# A nanobody interface on flagellin modification protein A

## The covered surface

The binder covers a largely hydrophobic surface of bacterial flagellin modification protein A, formed by helices, a stretch of β-strand and a polar loop. It is a nanobody (VHH) of 122 residues, numbered sequentially along the chain, as is the target. All structures and all gains, losses and neutral effects described here are computational estimates, not measurements.

Target sequence: MFSQRMIRHFKQQGHGNLIHVSSIQGITAPKFEHYVGTSMVSPIEYSAIKAGLIAVTRYLAKYCKGNNIRVNCISPGGILDNQPESFLEKYRESCNDKGMLDAEDVVGALLFLLSDHTQYLTGQNIIIDDGWSL

Starting binder: QVQLQESGGGLVQAGGSLRLSCAASGTIYSSNIMGWYRQAPGKERELVASIFSNGITYYADSVKGRFTISRDNAKNTVYLQMNSLKPEDTAVYYCAVYDIFPEYGVVGLDYWGQGTQVTVSS

Backbone model:
Amino acid sequence: MFSQRMIRHFKQQGHGNLIHVSSIQGITAPKFEHYVGTSMVSPIEYSAIKAGLIAVTRYLAKYCKGNNIRVNCISPGGILDNQPESFLEKYRESCNDKGMLDAEDVVGALLFLLSDHTQYLTGQNIIIDDGWSL
Amino acid sequence: QVQLQESGGGLVQAGGSLRLSCAASGTIYSSNIMGWYRQAPGKERELVASIFSNGITYYADSVKGRFTISRDNAKNTVYLQMNSLKPEDTAVYYCAVYDIFPEYGVVGLDYWGQGTQVTVSS
Repeated sequence: MFSQRMIRHFKQQGHGNLIHVSSIQGITAPKFEHYVGTSMVSPIEYSAIKAGLIAVTRYLAKYCKGNNIRVNCISPGGILDNQPESFLEKYRESCNDKGMLDAEDVVGALLFLLSDHTQYLTGQNIIIDDGWSL
Repeated sequence: QVQLQESGGGLVQAGGSLRLSCAASGTIYSSNIMGWYRQAPGKERELVASIFSNGITYYADSVKGRFTISRDNAKNTVYLQMNSLKPEDTAVYYCAVYDIFPEYGVVGLDYWGQGTQVTVSS
């Protein structure tokens, strides 16, 4: 597993910070009605992998006790990438304000986790989805 | 193993300018985040500015409009142009690099430099 190789490197380095990129699909089911009339699918293995990353985040965070290593994950909502308008409209209905995000909307959370201000924040999942999963 | 070398610090009067440079030696991933952090005496290290390998930038509110971050990907070098300097900008400035591994959905491998002192006199 790639993350295990990273942890070995961090132990030799004497410090580290690891962030997994999960998804809201790791914490809630797809809203299958959003896909009606599109060629898009939400594969079951995607949900399994993304849920697994959240669990692995907690595992590795605790596994690294005493090594000056933090492990967290972020769970973005949908990122705008030429999705059909019918999908975007239904997606937006489940959100508070914006709807589908731009990649830039996730940057603040990423930089927060990389900063020294969060040195004791570990094992956590930060959701950025404009309230979609609530 | 990546080594970061900061340069360009020094003493300057308020209202003046400095340009910081940080060159990365060794192998870094083509997808990465380079950034500048600073730490004043008795304070926590804070993010000043970041630039992704694709050019997306971020600035702390305290430096917006005064500082400009840029990078030369061919030289693996990040720059911070600091204009209209104020005494509160006095700090040790650190360069940092974080690699992005998009095929694994991972951001990690943080490299830090030794820091360069910036002192702004009133």

The binder's CDR1 and CDR2 face the target's helical stretch from E104 to L114. CDR3 runs along strand residues L18 to V21 and reaches F2 and M6 on the N-terminal helix, while the framework meets loop residues D116 and H117. Each mutant is compared with the parent sequence, meaning the best design up to that point.

## CDR2 and CDR3 along the helices and strand

The first mutant carries Y58->L in CDR2, which is predicted to help binding. Tyrosine and leucine both rest against target L111. Elsewhere, binder I33 gains contact with L111 and binder L109 loses target F10. A compact aliphatic side chain may fit better around L111, and this mutant becomes the parent sequence.

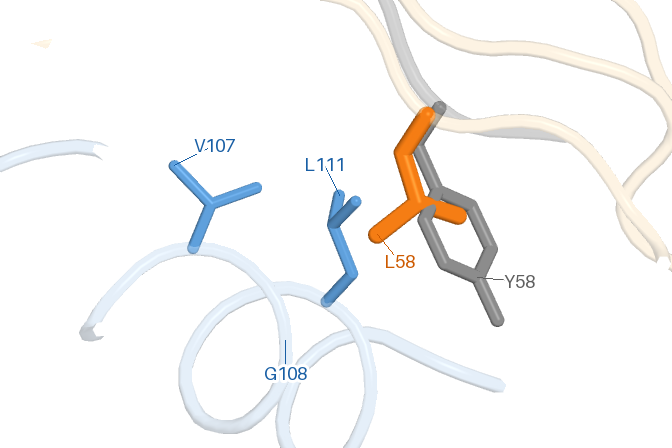
Y58->L beside target V107, G108 and L111, with the old side chain gray, the new one orange and target residues blue. These views use one predicted model apiece and draw its polar contacts as dashes; the description keeps to bonds found in a majority of the models.

With Y98->H in CDR3, the predicted grip on the target loosens. Both rings lie against target L114, so no lost contact explains the change. The smaller, more polar histidine may cover that leucine less well. Y98 stays.

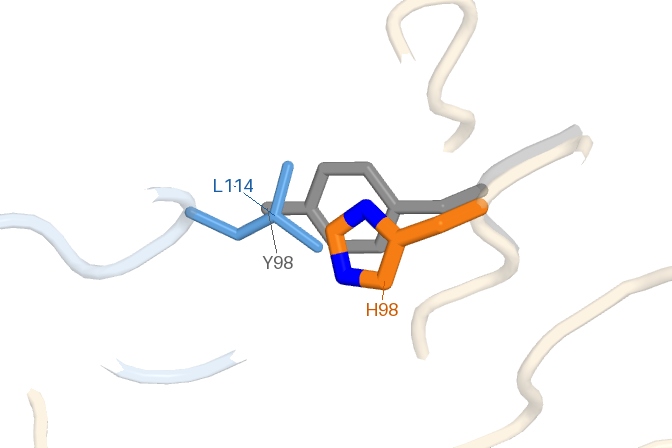
Y98->H beside target L114.

The computed call for G105->V in CDR3 is a large loss. The glycine forms a backbone-to-backbone hydrogen bond with target V21, whereas the valine mutant cannot be placed reliably on the target. Branching so close to the backbone may obstruct this pairing, and the substitution is dropped.

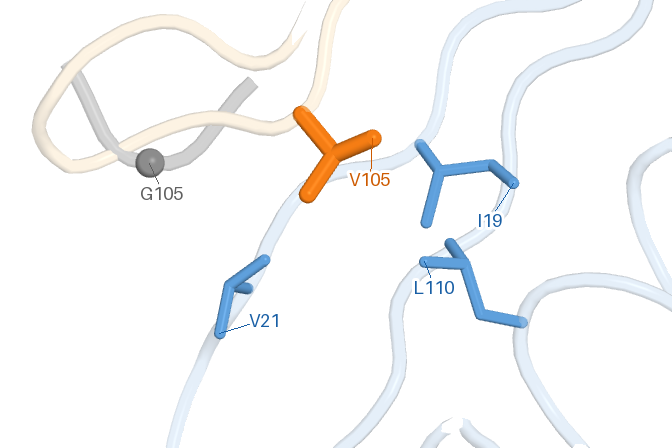
G105->V, overlaid on the parent sequence's pose, with target I19, V21 and L110.

Owing to F52->I in CDR2, the modelled complex weakens. Phenylalanine spans target V107 and L110, while isoleucine reaches only V107. Its shorter, β-branched shape may suit this helical surface poorly, and F52 is kept.

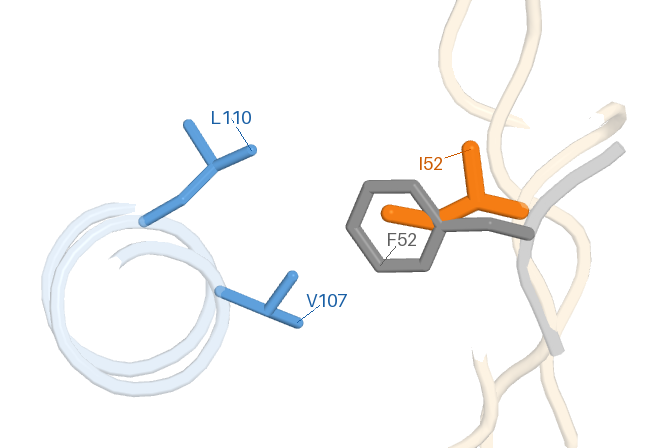
F52->I beside target V107 and L110.

With Y98->F in CDR3, the binder is expected to bind about as well as before. The ring still sits against target L114, which suggests that the tyrosine hydroxyl adds little here. The parent sequence is unchanged.

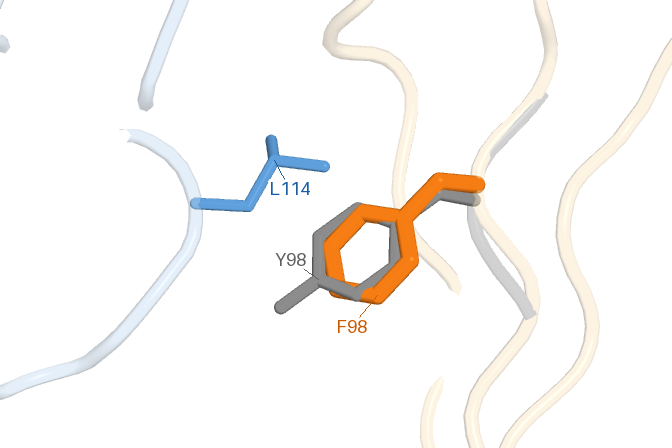
Y98->F beside target L114.

## CDR3 between the strand and the N-terminal helix

Next is G108->F in CDR3, which is predicted to hurt binding badly. The binder's glycine only grazes target M6, F10 and N17, and the mutant has no dependable docked structure. That light contact may mark a tight passage with no room for a ring, or the loop may need glycine's flexibility. The glycine stays.

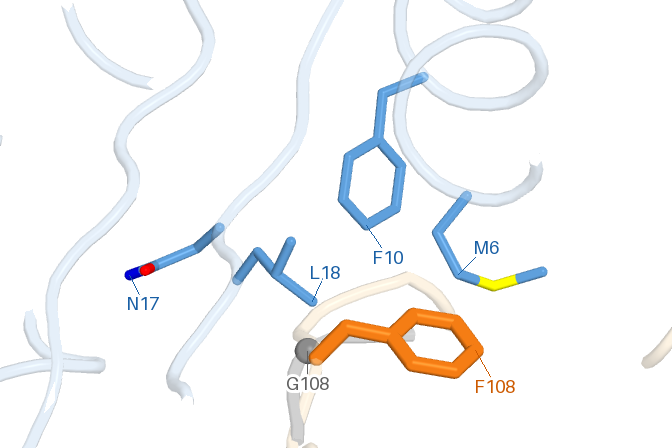
Binder G108->F among target M6, F10, N17 and L18.

One mutant combines F52->L in CDR2 with G105->D, G108->Q and L109->N in CDR3, and its predicted grip loosens sharply. In the parent sequence, these positions respectively cover target V107 and L110, hydrogen-bond to V21, skim M6, F10 and N17, and touch H9. The mutant's placement is too uncertain to show what survives. It replaces both glycines and makes CDR3 more polar, but no single substitution can be blamed, and none is kept.

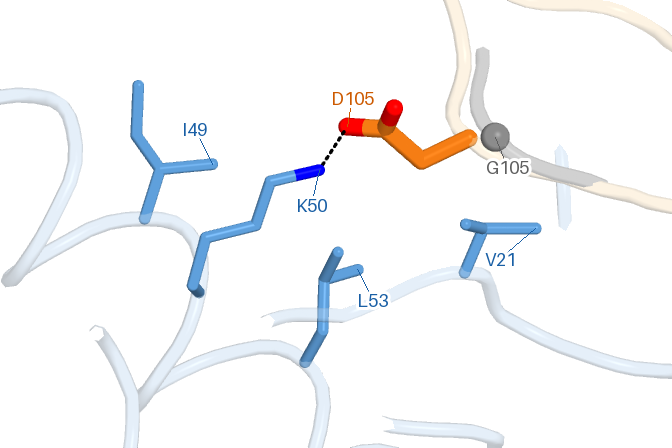
G105->D near target V21, I49, K50 and L53.

## CDR1 and the surface around target L111

For S31->I in CDR1, the computed call is a large loss. Serine makes no lasting contact with the target, and the mutant yields no trustworthy complex, so contacts do not explain the result. An effect on the loop's own shape is possible. S31 is retained.

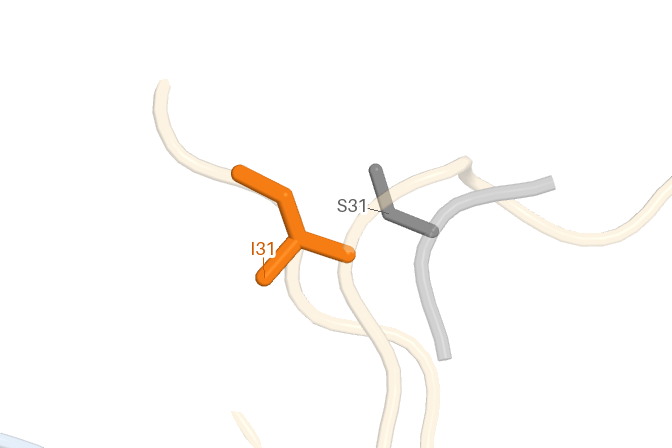
S31->I, with no target residue near enough to be drawn.

With I33->D in CDR1, the modelled complex weakens greatly. Isoleucine lies against target L111, and the aspartate mutant finds no clear binding position. Burying a charge among leucines would be costly, which is a likely reason. I33 stays.

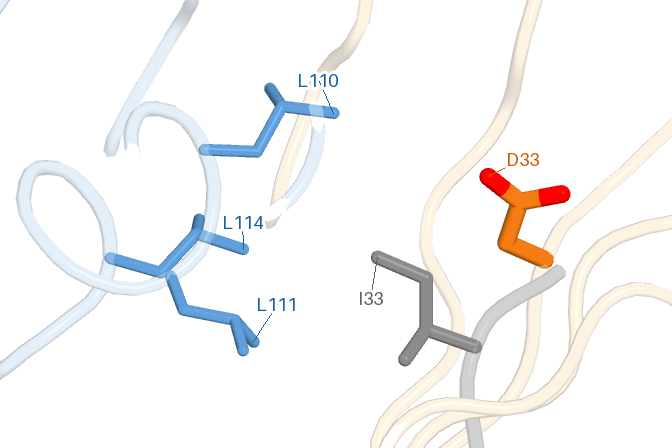
I33->D facing target L110, L111 and L114.

With I33->N in CDR1, I56->V in CDR2, and F101->Y and G108->H in CDR3 together, the binder is expected to bind far worse. Originally, I33 meets target L111, I56 meets A103 and E104, F101 meets F2 and M6, and the glycine brushes M6, F10 and N17. No reliable arrangement emerges for the mutant, which is discarded. Positions 33 and 108 are suspects given their single mutants, but the effects cannot be separated.

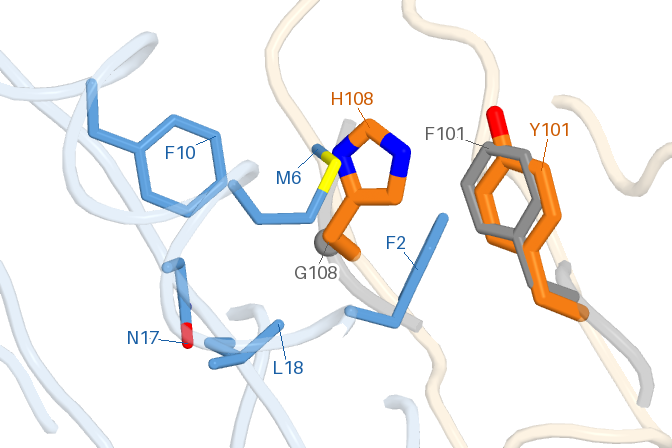
Binder G108->H and F101->Y near target F2, M6, F10, N17 and L18.

Consider I33->L in CDR1, which is predicted to hurt binding. Isoleucine's contact with target L111 gives way to glancing contacts with L110, L111 and L114. The two side chains share size and hydrophobicity, so the position of the branch seems to matter. Isoleucine is kept.

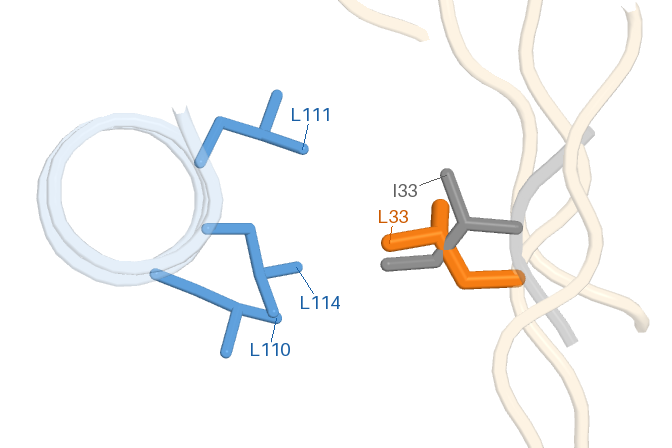
I33->L facing target L110, L111 and L114.

The predicted grip of the I33->Y mutant loosens drastically. Where isoleucine meets target L111, tyrosine gives no credible bound structure, perhaps because its ring is too large. Taken together, the variants suggest that this site selects for isoleucine's shape as well as its nonpolar character. The parent sequence stands.

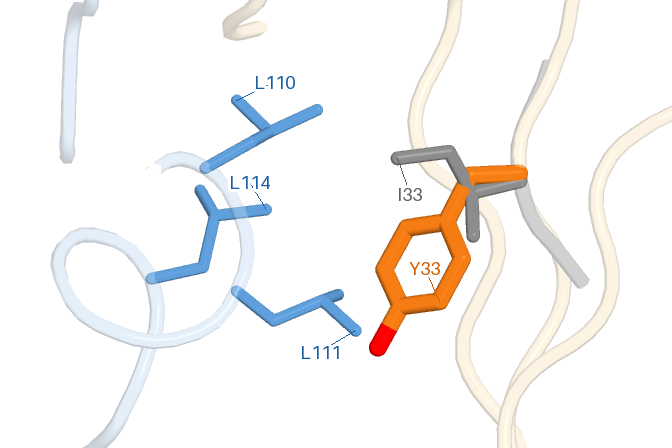
I33->Y facing target L110, L111 and L114.

## The CDR3 loop and its CDR2 neighbours

The computed call for G105->N in CDR3 is a large gain. The backbone hydrogen bond to target V21 persists, and the new side chain nestles against V21 and L53 and hydrogen-bonds to K50. Unlike valine, asparagine is unbranched at its β-carbon and ends in a polar amide, which may let it reach K50 without disturbing the backbone pairing. The similarly shaped aspartate appears only alongside other substitutions, so its own effect is unknown. This mutant becomes the parent sequence.

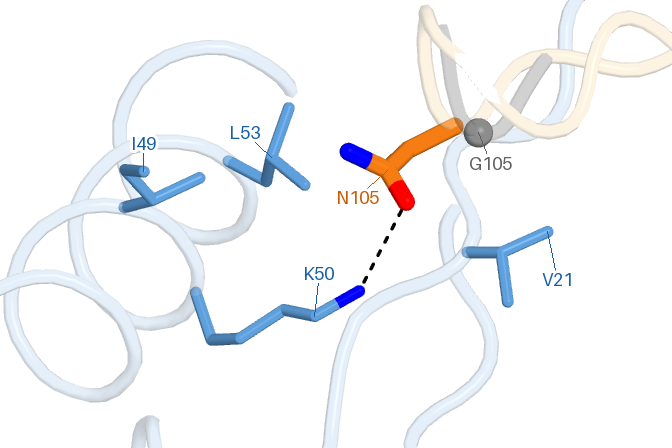
G105->N among target V21, I49, K50 and L53.

Owing to the combination of F52->A in CDR2 with Y98->I, Y104->L and V106->W in CDR3, the modelled complex weakens severely. In the parent sequence, F52 covers target V107 and L110, Y98 covers L114, Y104 touches F2, and V106 sits among F2, M6 and L18. The mutant cannot be positioned with any certainty. Removing aromatic rings while crowding the valine site with tryptophan could spoil the fit, though the individual effects are unresolved. The set is dropped.

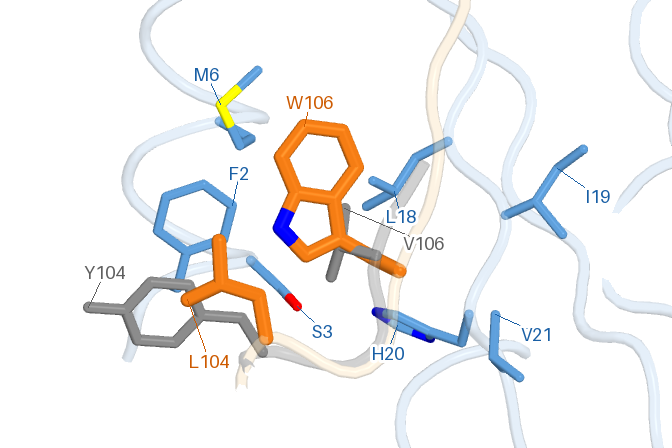
V106->W and Y104->L near target F2, M6 and the strand from L18 to V21.

With T57->I in CDR2 and Y98->H, D99->F and D110->S in CDR3, the binder is expected to bind better. Positions 57 and 99 have no persistent target contact before or after, H98 keeps the contact with target L114, and S110 gives up the aspartate's hydrogen bond to target Q13. Binder L47 gains contact with target L111, while binder L109 loses H9.

These contacts do not readily explain the gain, and no substitution can take the credit. Y98->H alone was unfavourable in an earlier parent sequence, so its cost may be offset here or depend on context. All four substitutions pass into the new parent sequence.

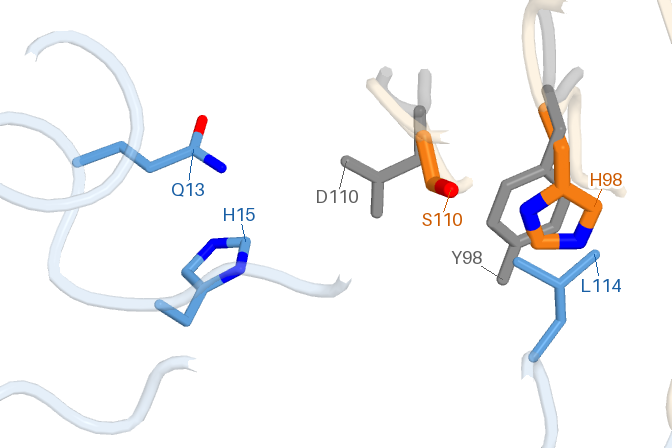
Y98->H and D110->S with target Q13, H15 and L114.

Turning to G108->I in CDR3, the prediction is much poorer binding. The glycine lightly touches target M6 and N17, whereas isoleucine presses against F2, M6 and F10. Meanwhile, binder S50 loses target L111, and binder I56 loses target A103 and V107. The added bulk may lever CDR2 away from its helix, so new local contacts need not mean a better interface. The glycine stays.

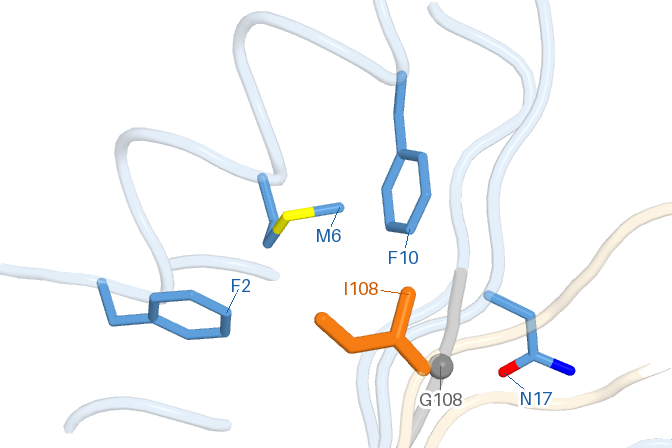
Binder G108->I among target F2, M6, F10 and N17.

With F52->L in CDR2, the predicted grip neither tightens nor loosens appreciably. Leucine keeps target V107 but loses L110, and the binder's own V107 loses target L114. Isoleucine also gave up L110, so that loss alone cannot explain its poorer result. Side-chain shape or the different parent sequence may account for the contrast. F52 is retained.

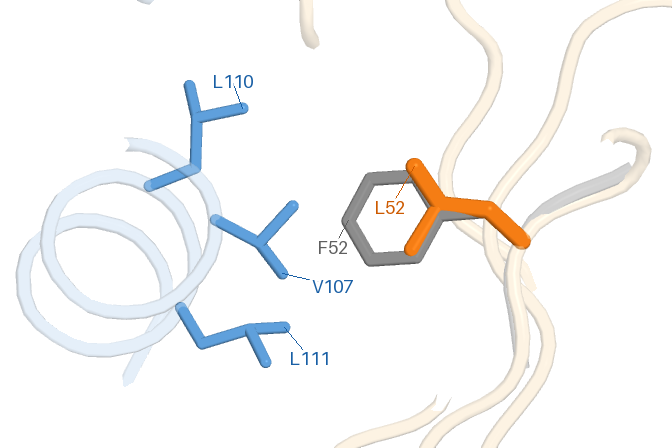
F52->L beside target V107, L110 and L111.

## The whole interface

The best design carries T57->I, Y58->L, Y98->H, D99->F, G105->N and D110->S. It is predicted to bind far better than the starting binder, and its interface is modelled with confidence.

Final binder: QVQLQESGGGLVQAGGSLRLSCAASGTIYSSNIMGWYRQAPGKERELVASIFSNGIILYADSVKGRFTISRDNAKNTVYLQMNSLKPEDTAVYYCAVHFIFPEYNVVGLSYWGQGTQVTVSS

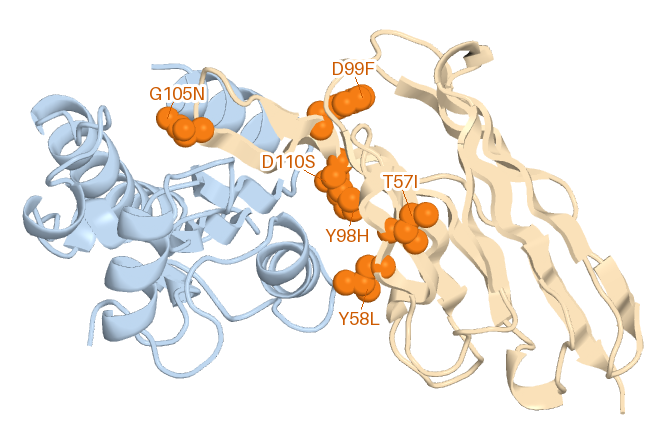
The whole final complex, with the target pale blue, the binder pale orange and side chains that differ from the start shown as orange spheres.

The predictions favor a close-fitting, mostly nonpolar cover for the target's A103 to L114 stretch. Binder L47, S50 and L58 gather around target L111, and I56 covers target A103, E104 and V107. Position 33 prefers isoleucine over every alternative tried, while position 52 accepts phenylalanine or leucine. Against target L114, position 98 takes tyrosine or phenylalanine, with histidine favoured only as part of a combination.

Along the strand, the favoured design pairs the backbones of binder N105 and V107 with target V21 and I19, and the asparagine side chain reaches target K50 and L53. Binder F101, Y104 and V106 cover target F2. In the framework, E44 hydrogen-bonds to target H117 and R45 forms a salt bridge with D116, although neither position is varied here.

On the binder, the predictions argue against bulk in place of G108, charge or a large ring at position 33, valine at 105, and isoleucine at 52 or 31.